The surface this nanobody covers is a patch of β-strands, bordered by loops and a little helix, on a Tir chaperone protein (CesT) family protein from Duganella.

Target sequence: MNNYESLFYEILTLTRSEQLCWHQIGRKENAEIILNPHLVIRQFASDMRLEGNVLGLLLLERRHLYNEEDFFIEPLEERRAELLVLAEGELIASLTEMSVRLARMMELLDLAIDQSNRRLLVQPA

Starting nanobody: QVQLVESGGGLVQVGGSLRLSCVVSGSNFPIKTVGWYRQAPGKRREMVADITSNDDTGYAGSVKGRFTISRDNAKKTSYLQMNNVKPEDTGVYYCRLIFIRIYWGQGTQVTVSS

Structure prediction before any mutation:
Amino acid sequence: MNNYESLFYEILTLTRSEQLCWHQIGRKENAEIILNPHLVIRQFASDMRLEGNVLGLLLLERRHLYNEEDFFIEPLEERRAELLVLAEGELIASLTEMSVRLARMMELLDLAIDQSNRRLLVQPA
Amino acid sequence: QVQLVESGGGLVQVGGSLRLSCVVSGSNFPIKTVGWYRQAPGKRREMVADITSNDDTGYAGSVKGRFTISRDNAKKTSYLQMNNVKPEDTGVYYCRLIFIRIYWGQGTQVTVSS
């Protein structure tokens, strides 16, 4: 039984149908609860109601670095996604490709990016 | 840094109405997720109302039907409309951004007089 995996797929479903809306926030926001915050490229915020309670949701676009010790080639950098779930202001879960399939995590991230870009183009700053 | 400022509190007669405001300032952070809480003297802070980014609202049983939460994203402001107020509604009212507990306002006093 993995309540957070089930929660992730609910979040993805709601995001696909635009019932859950993501908004880009400053990449340095929330650094106090983010592991290795210097690796955050972009950060998105949302929320949802689950069983009467409101959950805060943070979605991080992160750098994932390897080949750093090989000075003959440039370090390889890949994008990854991390989903943070907060209840009553406390971090209660962190979901990554170790928790759910990489393709699904990256789909969620790309949907959030697309939603945020469309909102910026429609609403003046 | 993000700041939340409540206003609109004051003295109101039993059965009267009052509208509280919570303005979010600081970072260019869109306000979509707000909760209102209150604390009476000698009591724990309790949830009053909250609103999600999709306008899904929730209310404490003690205020349901009398209070209405709303927001204006253009003004980065949340409102709590308090109607038919009762003495037990007396207290300090706070707003917060629900996903991060450190984003509390300083509070605004509401006093219901008979």

All structures and outcomes here are computed rather than measured, with each effect judged by comparing predicted interfaces. Residues are numbered sequentially along each chain, not by an antibody scheme. Each candidate is made from, and compared with, the best design so far, called the parent.

Problem: What does Ile100Glu do in CDR3?

Solution: Predicted binding is weaker. Ile100 only grazes the target's Asn30 and Gly89, and with glutamate the nanobody cannot be placed reliably. A negative charge may be unwelcome near the target's Glu29, Leu58 and Leu86.

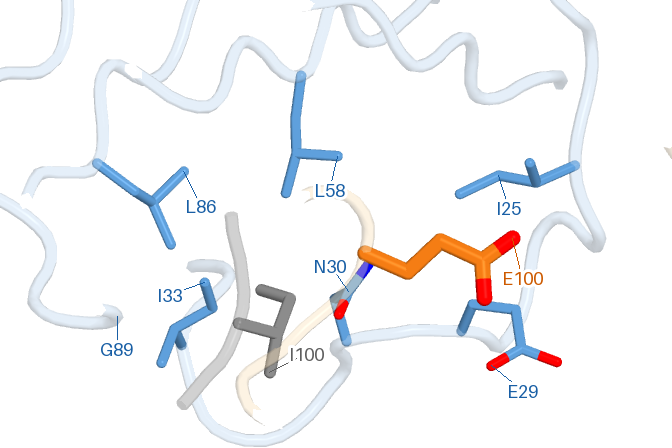
Ile100Glu is laid onto the parent's pose, with the old side chain gray, the new one orange and target residues, including Glu29, Asn30 and Leu86, blue. Here and below, any dashes link polar atoms that lie close in one sampled model; the discussion ignores those that don't recur across predictions.

Problem: How does Ser27Asp/Thr52Gln, spanning CDR1 and CDR2, fare?

Solution: It underperforms badly in silico. Ser27 has no steady target contact, while Thr52 rests against the target's Val54. The candidate has no dependable pose; the longer glutamine may crowd that strand, although the two mutations are not separated.

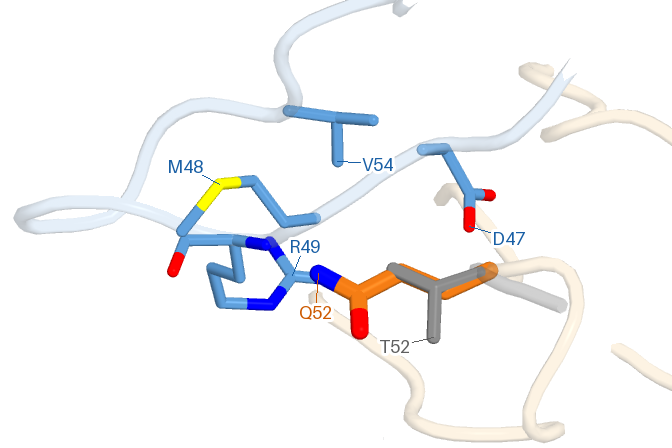
Thr52Gln is overlaid on the parent's pose beside target Asp47, Arg49 and Val54.

Problem: What follows from Ile51His in CDR2?

Solution: The candidate is expected to be a weaker binder. Ile51 makes no lasting contact with the target and the new pose is uncertain, so contacts do not explain this. Histidine might disturb the packing that supports CDR2.

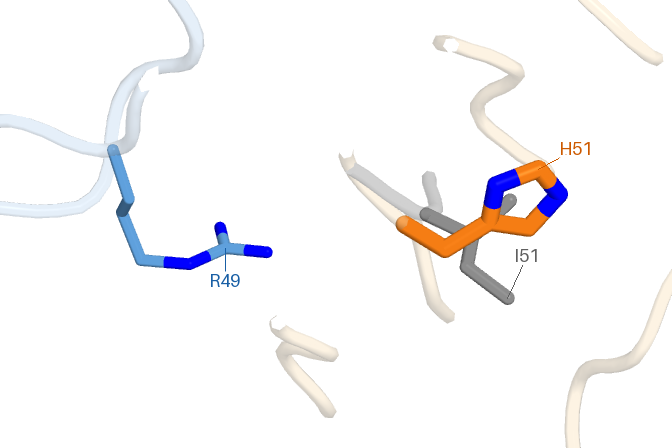
Ile51His is shown with target Arg49.

Problem: Does Thr57Ile, further along CDR2, make a difference?

Solution: Predicted binding is about the same, and the parent stays. Either side chain just brushes the target's Arg49, which suggests a tolerant position at the rim. The binder's Phe99 picks up a contact with target Ile25, without evident benefit.

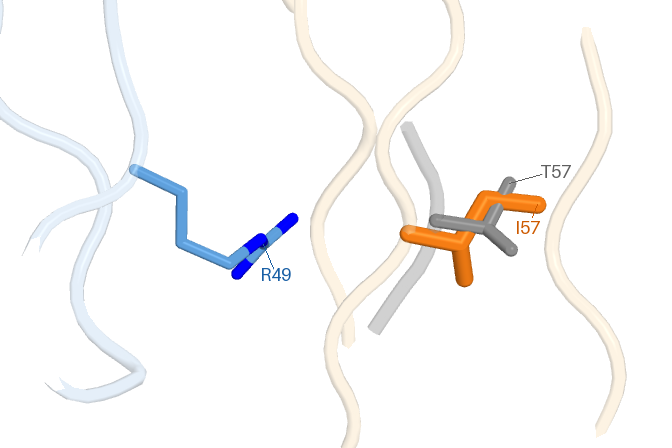
Thr57Ile appears next to target Arg49.

Problem: What happens with Asn54Phe/Arg101Leu, in CDR2 and CDR3?

Solution: The pair underperforms in silico. In the parent, Asn54 hydrogen-bonds to the backbone of target Gln19, and Arg101 lies against target Gly89 and forms a salt bridge with Glu90. Hydrophobic side chains can supply neither polar bond, which may be why no convincing pose emerges.

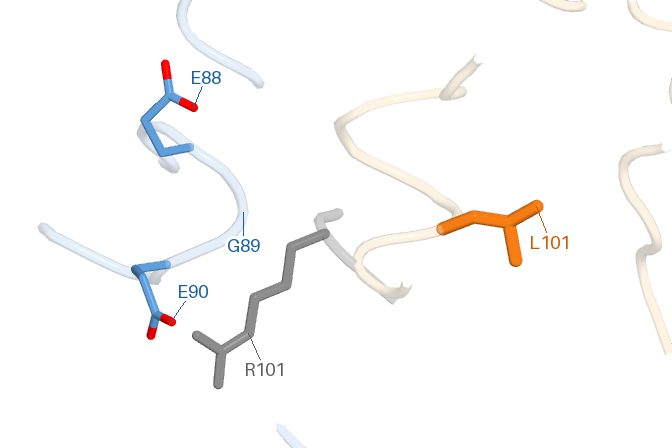
Arg101Leu is superimposed on the parent's pose near target Glu88, Gly89 and Glu90.

Problem: What does Ile98Asn do in CDR3?

Solution: Predicted binding is stronger, and this candidate becomes the parent. Ile98 leans on the target's Val54, whereas asparagine only skims Glu88 and Gly89. The binder's Thr33 now meets Val54 and its Ile100 meets target Leu86, while its Phe29 and Asp50 lose their packing against target Ile25 and Val54, respectively. The gain probably comes from the loops settling differently, since asparagine itself touches so little.

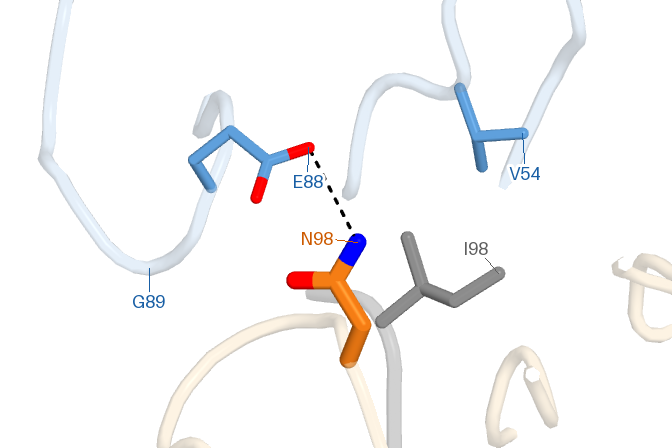
Ile98Asn is drawn with target Val54, Glu88 and Gly89.

Problem: How does CDR3 respond to Phe99Leu/Ile102Val?

Solution: The candidate performs on a par with the parent in silico and is not kept. Phe99 covers target Ala45, Gly56, Leu57 and Leu58, whereas leucine retains only Gly56. Ile102 sits against target Glu88 and Gly89, whereas valine scarcely reaches Glu88. Smaller hydrophobic residues seem adequate despite the lost contacts.

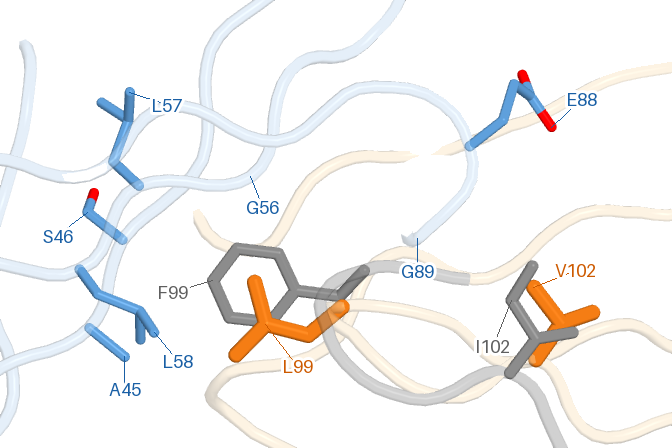
Phe99Leu/Ile102Val is shown with target Ala45, Gly56, Leu58 and Glu88.

Problem: What about Phe99Tyr/Ile102Pro at the same positions?

Solution: Predicted binding is far weaker. The parent's packing on the strands and the target's Glu88 loop gives way to an unreliable pose. Tyrosine may push a hydroxyl into a nonpolar patch, or proline may distort CDR3; either could be responsible.

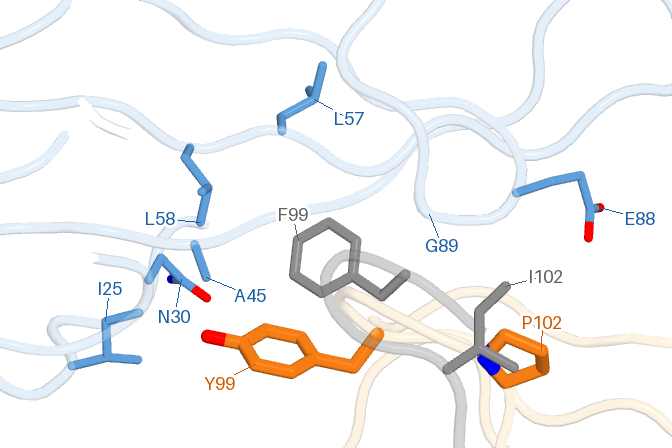
Phe99Tyr/Ile102Pro appears among target Ala45, Leu57, Leu58 and Glu88.

Problem: What is the effect of Asp50Glu in CDR2?

Solution: It is expected to give a weaker binder. Asp50 forms a salt bridge with target Arg49, but glutamate merely grazes Val54. The binder's Asp56 also loses its salt bridge and backbone hydrogen bond to Arg49. New contacts, from binder Thr52 to Arg49 and binder Asn54 to the backbone of target Cys21, do not compensate. Since the charge is unchanged, side-chain length appears to matter.

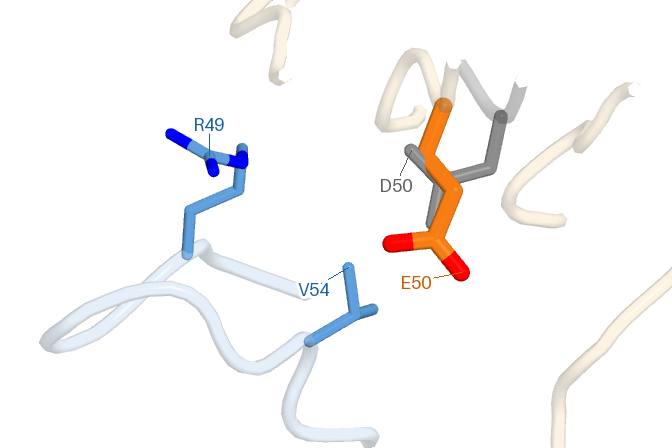
Asp50Glu is drawn with target Arg49 and Val54.

Problem: How does Thr52Gly fare?

Solution: It underperforms by a wide margin in silico. Thr52 nestles against target Asp47 and Val54, and with glycine no trustworthy complex is predicted. Removing the side chain probably leaves a gap and loosens CDR2.

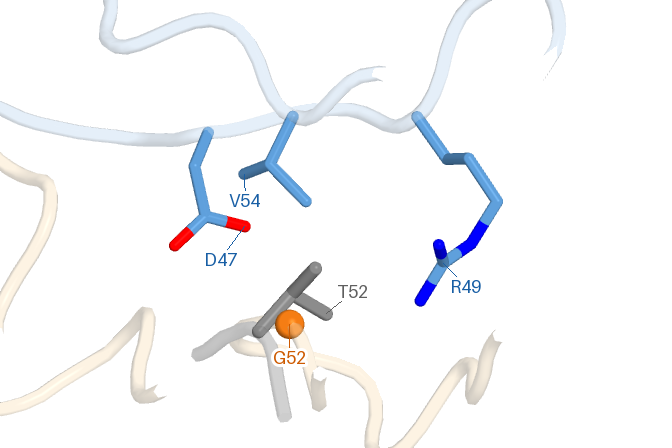
Thr52Gly is shown beside target Asp47, Arg49 and Val54.

Problem: What comes of Lys32His/Ile100Gln, in CDR1 and CDR3?

Solution: Predicted binding hardly changes, so the parent remains. Both residues at position 32 only brush target Asp47. Ile100 touches target Asn30, Ile33, Leu58 and Leu86; glutamine keeps Asn30 and Leu86, and binder Asn54 gains a hydrogen bond to the backbone of target Cys21. Position 100 apparently tolerates a neutral polar residue.

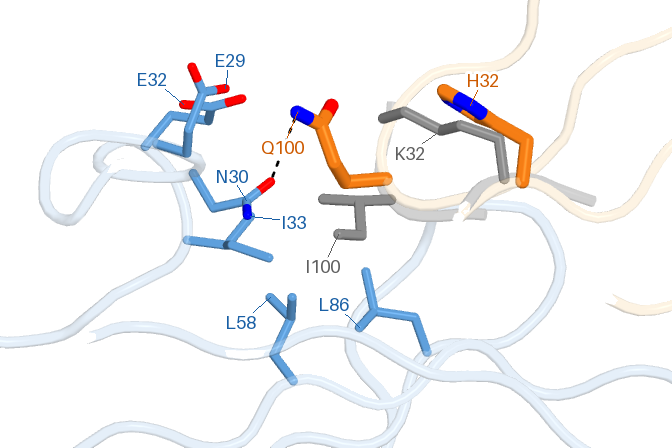
Lys32His/Ile100Gln appears with target Glu29, Asn30, Ile33 and Leu86.

Problem: Where does Asn54Leu/Ile100Trp lead?

Solution: This candidate is expected to be a much weaker binder. Its pose is unresolved, whereas in the parent Asn54 hydrogen-bonds to the backbone of target Asp47 and Ile100 fits between target Asn30 and Leu86. Leucine lacks the bonding amide and tryptophan may be too bulky, but their shares of the loss are unknown.

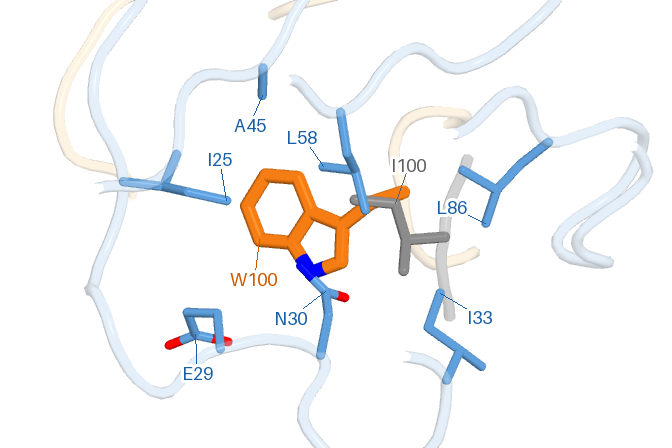
Ile100Trp is drawn among target Asn30, Ile33, Leu58 and Leu86.

Problem: How does Thr57Ile/Ile100Leu compare with the parent?

Solution: It outperforms the parent in silico, and both mutations are carried forward. Position 57 still only skims target Arg49. Leu100 keeps target Asn30 and Leu86 and trades Ile33 and Leu58 for Glu29. The binder's Asn54 gains hydrogen bonds to target Ser46, Asp47 and the Cys21 backbone. Because Thr57Ile alone is neutral in an earlier parent, leucine is the likelier contributor, perhaps by adjusting how the nanobody sits.

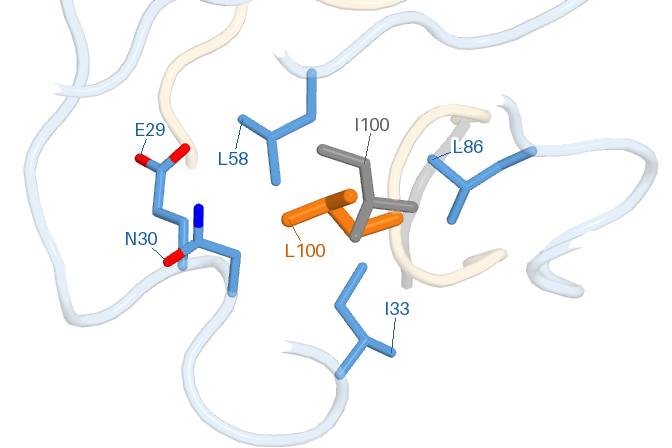
Ile100Leu is shown with target Glu29, Asn30 and Leu86.

Problem: What does Pro30Val/Lys32Tyr do in CDR1?

Solution: Predicted binding is far stronger, making this the new parent. Pro30 has no steady contact in the preceding parent, but valine presses against target His23. Tyr32 lightly touches target Glu29 as well as Asp47, which lysine also grazes. The new packing or a reshaped loop may help, but these modest changes do not fully explain so large a gain, and neither mutation is tested alone.

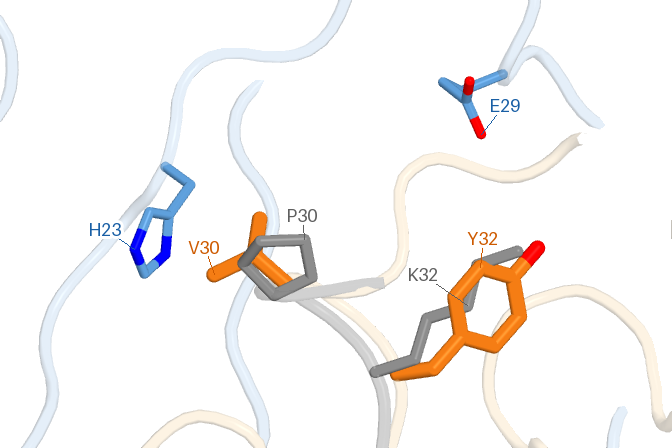
Pro30Val/Lys32Tyr appears beside target His23 and Glu29.

Problem: What results from Asn28Asp/Gly58Ala, in CDR1 and CDR2?

Solution: The candidate is expected to bind about as well as the parent and is set aside. Position 28 stays in glancing contact with target Ile25 and Glu29. Alanine meets target Arg49 more fully than glycine does, and binder Leu100 gains packing against target Asn30, with no clear net advantage.

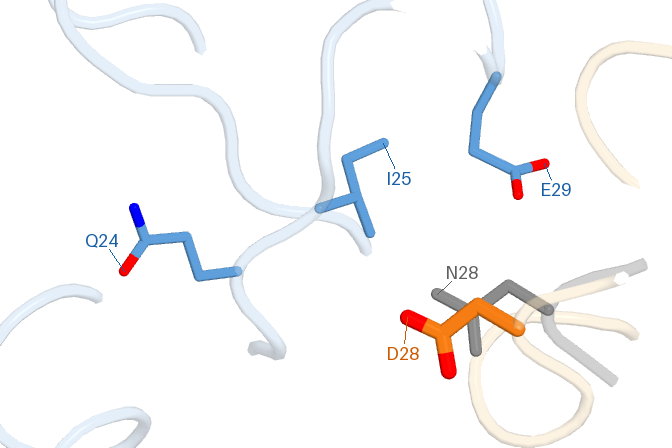
Asn28Asp is drawn near target Gln24, Ile25 and Glu29.

Problem: How does Asn54Trp/Asn98His fare?

Solution: It underperforms sharply in silico. Tryptophan spreads over target Gln19, Leu20 and Cys21 and keeps the hydrogen bond to the Asp47 backbone, but loses asparagine's other bonds to Ser46, Asp47 and the Cys21 backbone. His98 sits more firmly on target Glu88 than asparagine does, binder Phe99 gains target Leu58, and binder Asp56 loses its packing on target Arg49. Extra packing seemingly cannot replace the hydrogen bonds, though histidine may share the blame.

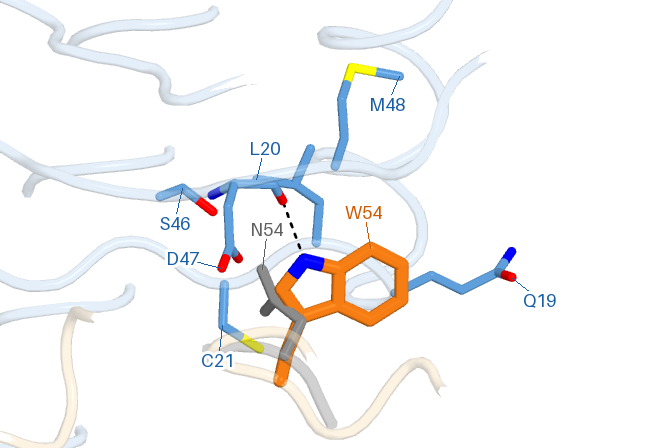
Asn54Trp is shown with target Gln19, Leu20, Cys21, Ser46 and Asp47.

The best design overall carries Pro30Val/Lys32Tyr/Thr57Ile/Ile98Asn/Ile100Leu. Its interface is confidently modelled, and its predicted binding is far stronger than that of the starting nanobody.

Final sequence: QVQLVESGGGLVQVGGSLRLSCVVSGSNFVIYTVGWYRQAPGKRREMVADITSNDDIGYAGSVKGRFTISRDNAKKTSYLQMNNVKPEDTGVYYCRLNFLRIYWGQGTQVTVSS

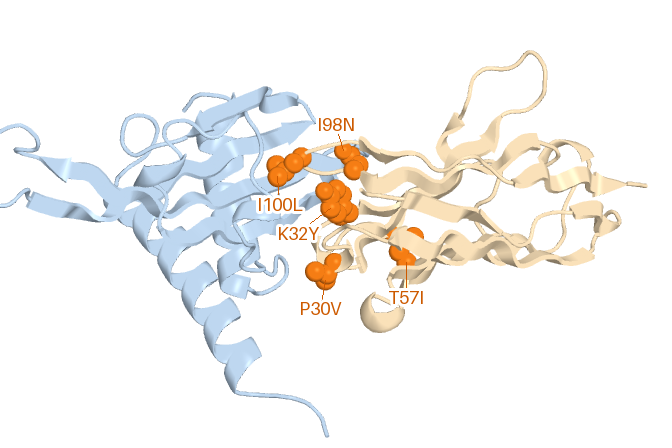
The whole final complex has the target in pale blue, the binder in pale orange and the mutated side chains as orange spheres.

The predictions favor a closely fitted polar center around the target's Asp47 and Arg49. The binder's Asp50 and Asp56 pair with Arg49, while its Thr33, Ser53 and Asn54 hydrogen-bond to Asp47, and its Thr52 fills the space against Asp47 and Val54. Short acids, hydroxyls and an amide suit these positions.

Beside that center, they favor hydrophobic packing: binder Val30 and Ile31 on target His23, binder Phe99 on target Ala45, Gly56 and Leu57, and binder Leu100 on target Ala31 and Leu86. They also prefer asparagine to isoleucine at binder position 98, and Val30 with Tyr32 to the original pair. In the final model, the binder's Arg96 and Arg101 form salt bridges with target Glu88 and Glu32, respectively.

The predictions disfavor a longer acid at binder position 50, histidine at 51, glycine at 52 and glutamate at 100. Replacing Asn54 with a larger hydrophobic residue also looks risky, as do Gln52, Tyr99, Trp100 and Pro102, although that evidence comes only from paired mutations.